Client: The target is an ArsC family protein with this sequence: MLFVCYPKCTTCQKAKKWLTEKGISFEERDIKTENPTKEELEAWYKKSGLPLKRFFNTSGILYKEMKLKDRLPEMTEDEQLTLLSTDGMLVKRPILISDEQVLVGFKEKEWETLKA

The starting design is a 92-residue minibinder: DEEFYDIFFDLQEEFEEEIYREVLRSRERYDMEDVEDDADFYSDRAYEEFYRMLERGLLSRRNVEYLLRRIFRRHRRFAMRELRELARRRHR

Predicted structure:
Amino acid sequence: MLFVCYPKCTTCQKAKKWLTEKGISFEERDIKTENPTKEELEAWYKKSGLPLKRFFNTSGILYKEMKLKDRLPEMTEDEQLTLLSTDGMLVKRPILISDEQVLVGFKEKEWETLKA
Amino acid sequence: DEEFYDIFFDLQEEFEEEIYREVLRSRERYDMEDVEDDADFYSDRAYEEFYRMLERGLLSRRNVEYLLRRIFRRHRRFAMRELRELARRRHR
């Protein structure tokens, strides 16, 4: 499993602790210094089955400064994926990627569906 | 239900905007990474409360907006209290 996170993020630290306490093995990747590529984001989005908006860090200052709430409805999915690939701080974290599923944001009830 | 999730996510963005506005109006010097982290953290806490209410069948079209606004108001107070504490510690 790949665990994509921002190390300073409290939610990411909580999710990492949760994974460790469940005995789940994972490879860690820093979302800021090793930001997701457009190709990765597209693959994760398709596997997740979630709306693309769930991949945006709506609590983020960049999201607010760029006024993305009002801009996203006017953008194609390709444009949104391109935008997400420009700065890891635009991307919702943590993201957990496995062979069977992609989980976005730490929501304990959703993460309980993981095979341990 | 999809309708309740839509209401939740709309109110979540409003909550995040309210935190940002309060920070910008304040005389305190906030670390913007702390602001982003706490907005995210308390949004996730609000989501967990929402999900528990949804699972227990406590939400209806008549009450959902009222109940969710109350949840987010409480979490905004928590977030702002913690952010003010962090700002004071960083600027001592």

What is the site like?

Consultant: It is rich in lysine and arginine and includes a polar loop, N57 to G60. Binder helices 1 and 2 lie against it. All structures and binding outcomes here are predictions, with no measurements behind them.

Client: What does E13S do in helix 1?

Consultant: Predicted affinity falls sharply. Binder E13 forms a salt bridge with target K53, hydrogen-bonds to Y63 and rests against K69. Serine is probably too short to replace it, and the variant has no reliably modelled pose.

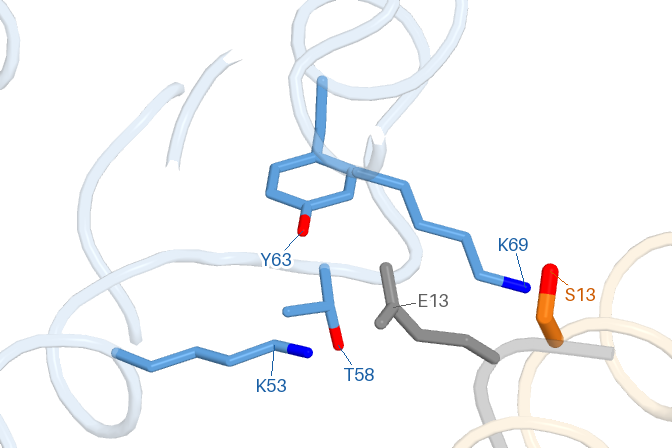
E13S near target K53, Y63 and K69, with the old side chain gray, the new one orange and target residues blue. Dashes in these pictures mark polar contacts in a single prediction; the text follows the consensus of the predictions, so the two can differ.

Client: And E17D?

Consultant: It is predicted to improve binding and becomes the parent, the design on which further mutations are made. In helix 1, E17 pairs with target K69 alone, whereas D17 bridges both K64 and K69. The shorter acid apparently sits better between the lysines.

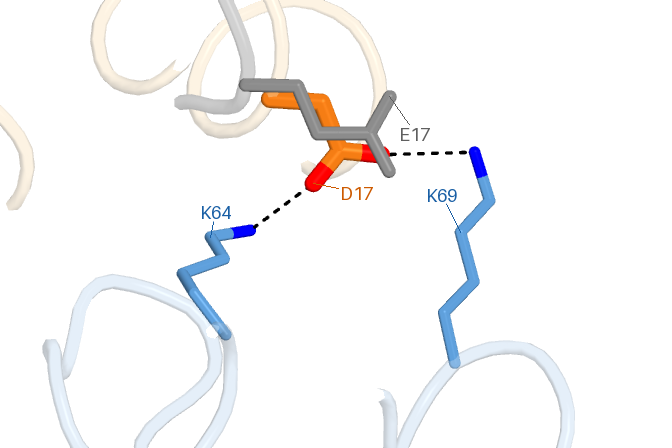
E17D with target K64 and K69.

Client: What about F9Y with D40E?

Consultant: The pair comes out far behind in the prediction. Either ring at binder position 9 lies against target R54. In helix 2, D40 hydrogen-bonds to target T11 and pairs with K92, while E40 keeps K92, gains R93 and loses T11. This variant cannot separate the two effects.

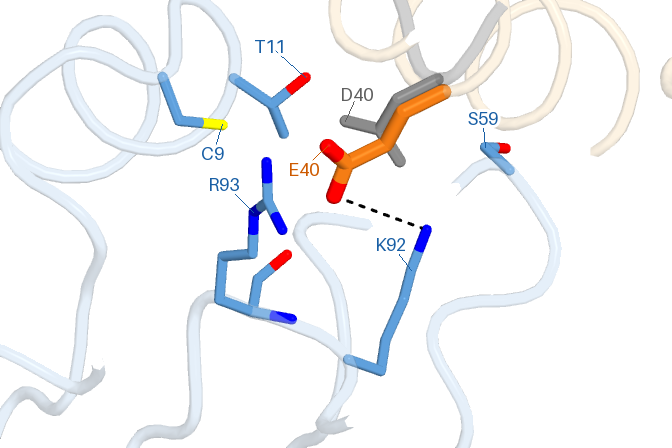
D40E with target T11, K92 and R93.

Client: And D40E alone?

Consultant: It is predicted to impair binding severely, even without F9Y. Again target T11 is traded for R93, and binder E48 also loses a salt bridge to target K14. Aspartate's fit seems to matter more than an extra charge pair.

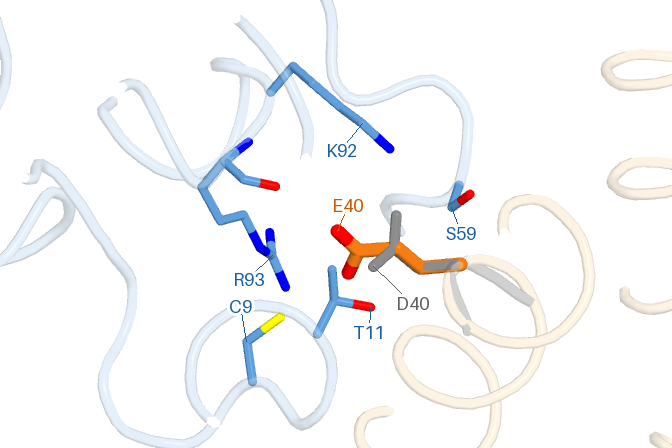
D40E beside target T11, S59, K92 and R93.

Client: How does D44Q fare, a turn further along?

Consultant: Predicted affinity falls, so the parent keeps D44. That aspartate hydrogen-bonds to target T11 and forms a salt bridge with K107. Glutamine only grazes T11 and F106, which probably fails to compensate.

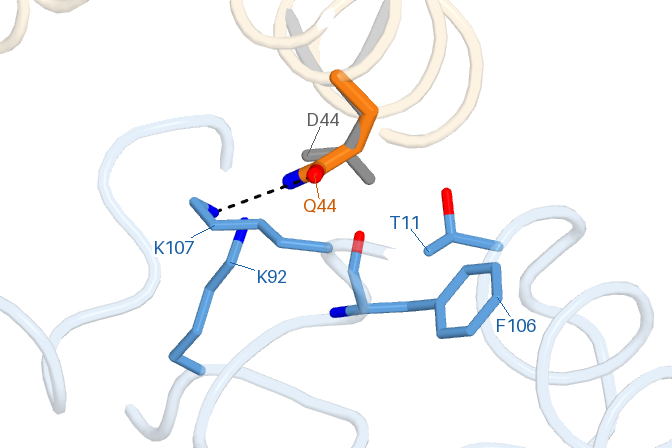
D44Q with target T11, F106 and K107.

Client: What about E33D, early in helix 2?

Consultant: Predicted binding is essentially unchanged, and the parent stays. In the parent, E33 merely brushes target Y6 and K8, and D33 has similarly faint contact with I61, so little seems to be at stake.

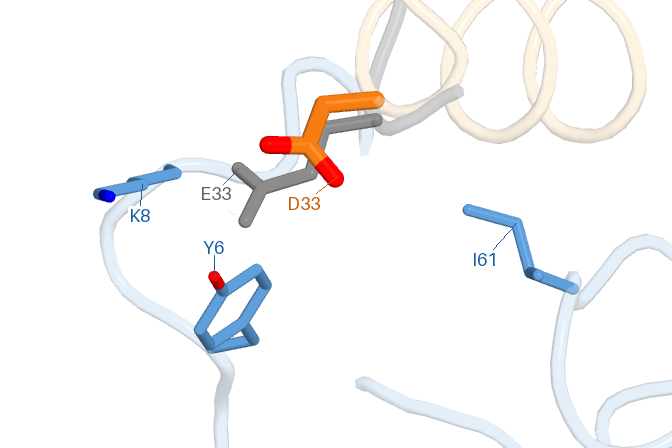
E33D with target Y6, K8 and I61.

Client: What happens with E13K?

Consultant: It comes out far behind in the prediction, with no dependable pose. The parent's E13 pairs with target K53 and nestles among T58, Y63 and K69. Lysine would presumably be repelled by the two target lysines.

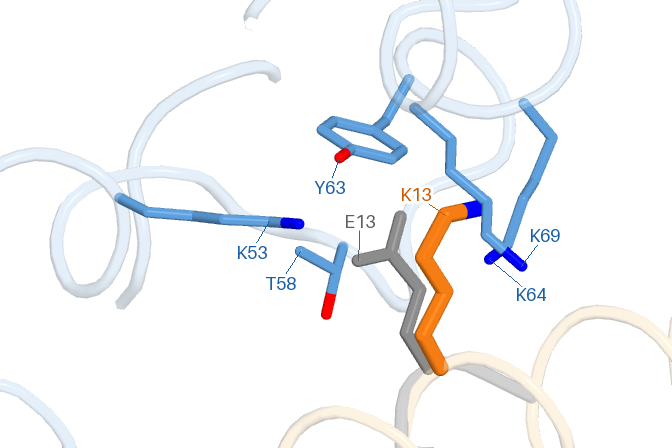
E13K laid onto the parent's pose, near target K53, Y63 and K69.

Client: And E36L in helix 2?

Consultant: Predicted affinity drops steeply. Binder E36 hydrogen-bonds to target N57 and the I61 backbone, lies against G60 and pairs with R93. Leucine can make none of those polar bonds, which may be why the binder cannot be placed with confidence.

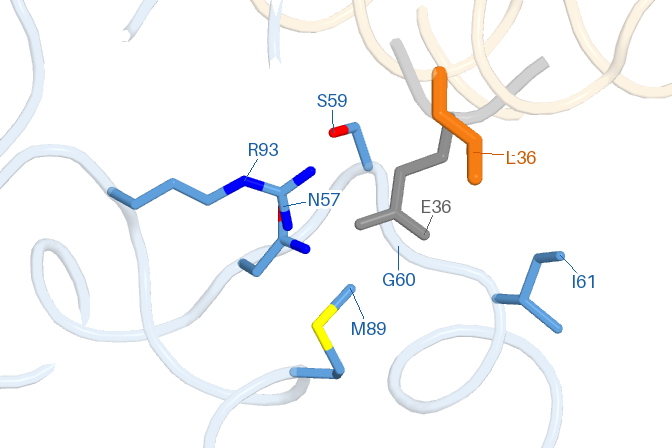
E36L with target N57, G60, I61 and R93.

Client: What does Y47K do, later in that helix?

Consultant: It is predicted to impair binding greatly. Binder Y47 leans on target K107 and hydrogen-bonds to E110. K47 still touches K107 but brings positive charge close to it and to R54, a likely source of repulsion. Binder D44 also loses its bond to target T11, and E13 its packing against target Y63.

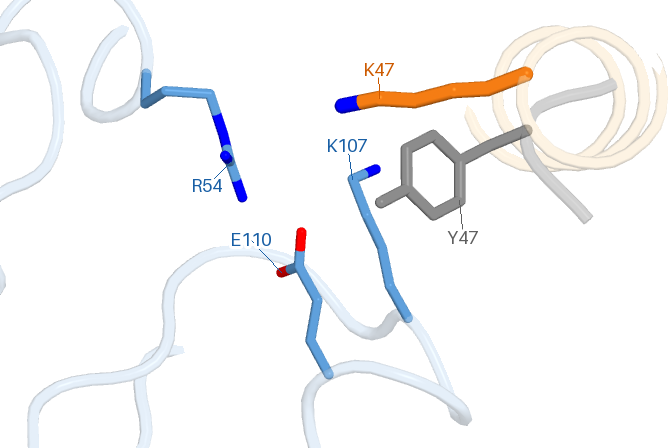
Y47K with target R54, K107 and E110.

Client: How about Y20F with E36R?

Consultant: This variant lands far behind in the prediction and has no trustworthy pose. In helix 1, Y20 rests on target I61 and K64. Phenylalanine keeps the ring, whereas E36R reverses the charge facing target R93. That reversal is the likelier cause, though it is not isolated here.

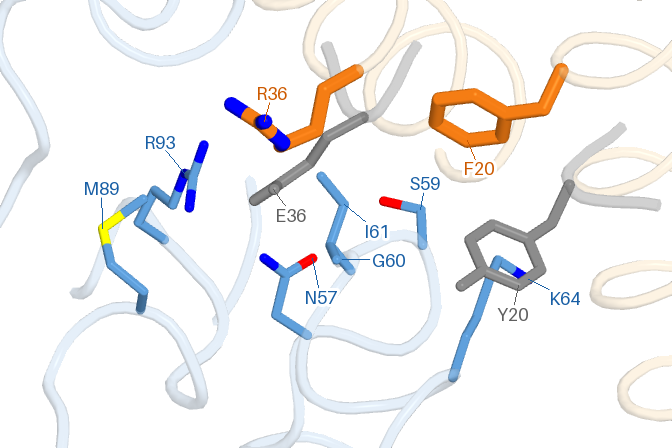
Y20F and E36R with target N57, I61, K64 and R93.

Client: And E13G with D40N?

Consultant: Predicted affinity falls a long way, and the pose is uncertain. Glycine removes the side chain that reaches target K53 and Y63 and may loosen helix 1. Asparagine removes the charge that pairs with target K92. Either or both could be responsible.

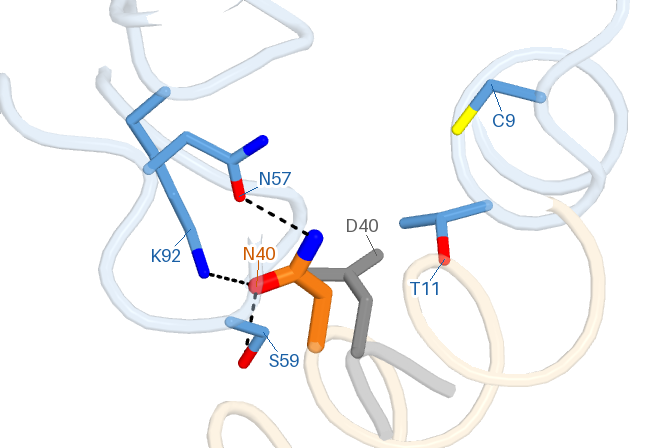
D40N with target T11 and K92.

Client: What about E16H in helix 1?

Consultant: The prediction puts it far behind, without a settled pose. Binder E16 hydrogen-bonds to target T58 and lies along T58 and S59. A bulkier, mostly neutral histidine ring may fit this loop poorly.

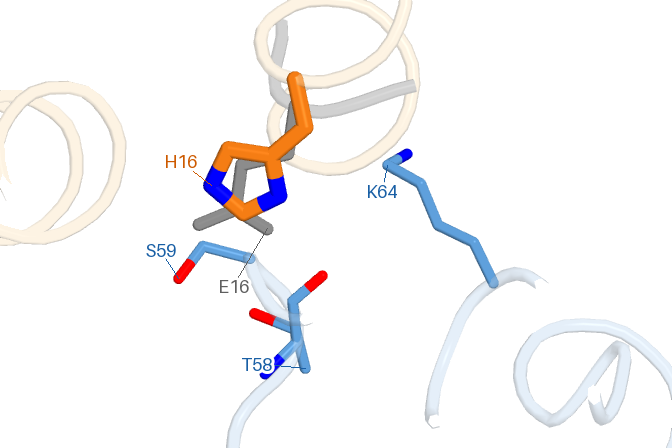
E16H with target T58, S59 and K64.

Client: What happens when F41Q accompanies D44Q?

Consultant: Predicted affinity rises, and both mutations join E17D in the parent. Binder Q41 keeps phenylalanine's contact with target T10 and adds hydrogen bonds to T11 and K14. Q44 gives up target T11 and K107 but bonds to the F106 backbone. Binder R45 also no longer sits near the like-charged target K14. Since D44Q alone falls behind, the gain appears to need F41Q, either by itself or through cooperation between the two.

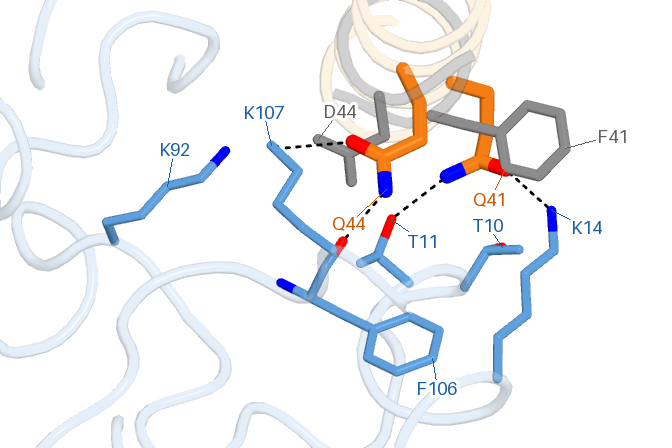
F41Q and D44Q with target T10, T11, K14, F106 and K107.

Client: How does E13S behave in this parent?

Consultant: It is again predicted to impair binding heavily, though this time there is a pose. S13 touches target K69 and makes a backbone hydrogen bond with K64, but the bonds to K53 and Y63 are gone. Binder E16 shifts toward target K64, and D17 loses its bridge to target K69. This suggests that E13 also helps position its neighbours.

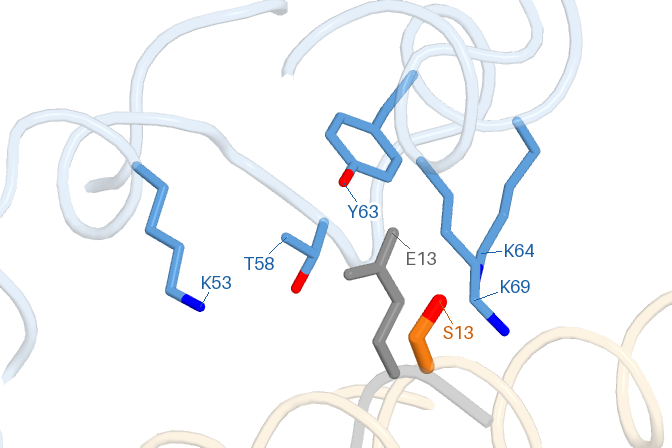
E13S with target K53, Y63, K64 and K69.

Client: And Y47E?

Consultant: It comes out ahead in the prediction and is carried forward. Binder E47 gives up the bond to target E110 but still lies against K107, and it forms salt bridges with both R54 and K107. The gain comes despite Q41 losing its hydrogen bonds to target T11 and K14. Together with Y47K, this points to charge as the deciding property here.

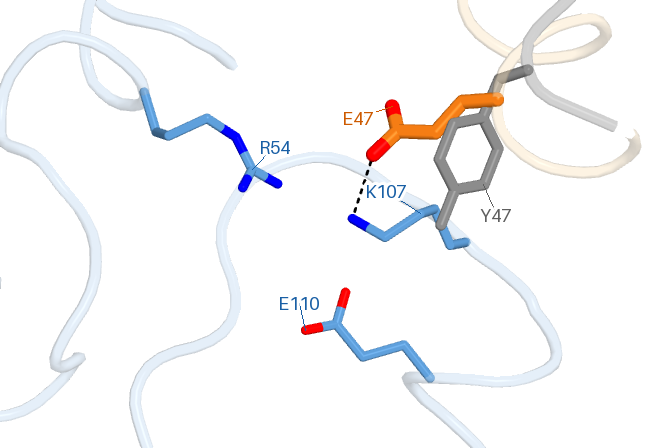
Y47E with target R54, K107 and E110.

Client: What does E36R do by itself?

Consultant: Predicted affinity plunges, and no convincing pose emerges, even with Y20 intact. Arginine would face the positive target R93 and cannot accept a hydrogen bond from the I61 backbone. Like E36L, it suggests that this spot needs a carboxylate.

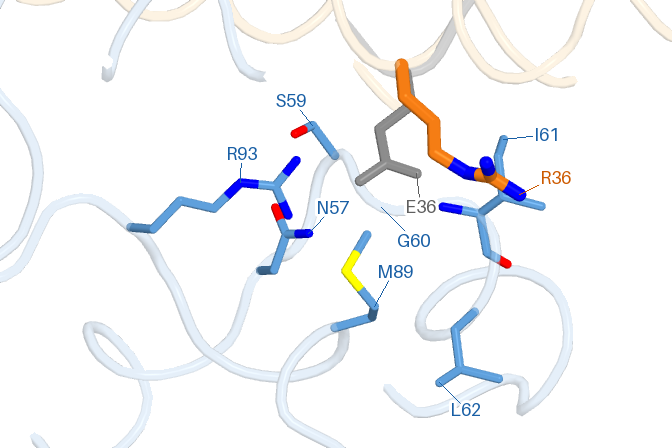
E36R laid onto the parent's pose, near target N57, I61 and R93.

Client: And E16V with D40E?

Consultant: Together they are predicted to impair binding strongly. Binder V16 touches target S59 and K64 but loses the hydrogen bond to T58. E40 pairs with target R93 at the cost of T11 and K92, and binder F9 and E13 lose some packing. D40E is already costly alone, so valine's share is unclear.

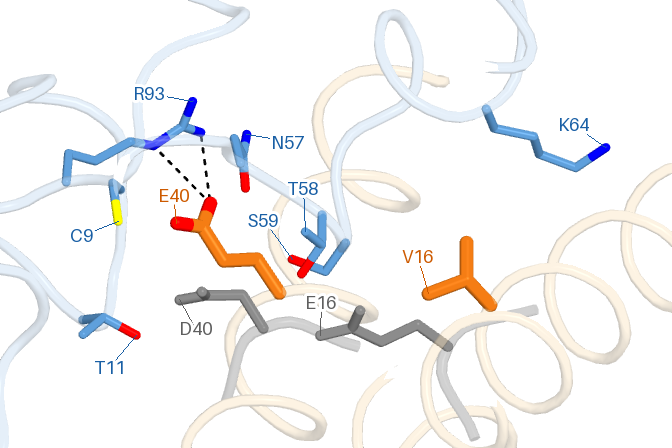
E16V and D40E with target T11, T58, S59, K64 and R93.

Client: Which design is best overall?

Consultant: The one carrying E17D, F41Q, D44Q and Y47E. It comes out far ahead of the start in the prediction, with a confidently modelled interface. Its sequence is: DEEFYDIFFDLQEEFEDEIYREVLRSRERYDMEDVEDDADQYSQRAEEEFYRMLERGLLSRRNVEYLLRRIFRRHRRFAMRELRELARRRHR

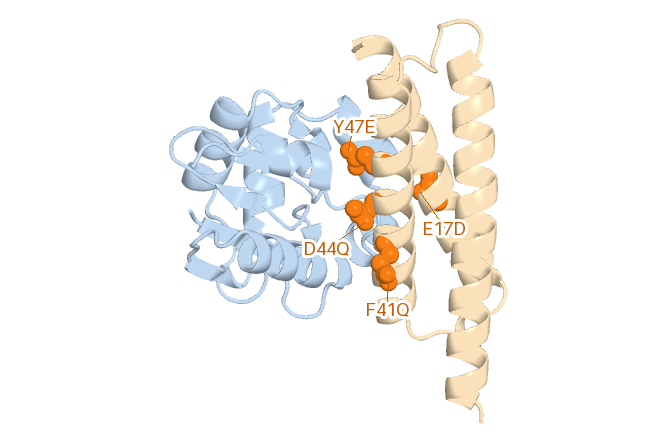
The final complex, with the target pale blue, the binder pale orange and side chains that differ from the start as orange spheres.

Client: So what does this target want from a binder?

Consultant: The predictions favor acidic side chains of well-matched length. On helix 1, that means glutamate at 13 for target K53 and Y63, glutamate at 16 for T58, and aspartate at 17 between K64 and K69. On helix 2, it means glutamate at 36 for target N57, the I61 backbone and R93, aspartate at 40 for T11 and K92, and glutamate at 47 for R54 and K107.

They also favor neutral glutamines at 41 and 44 as a pair, while position 33 accepts either acid. They disfavor positive charge at 13, 36 or 47, a small residue at 13, histidine at 16, leucine at 36, the longer acid at 40, and Q44 without Q41.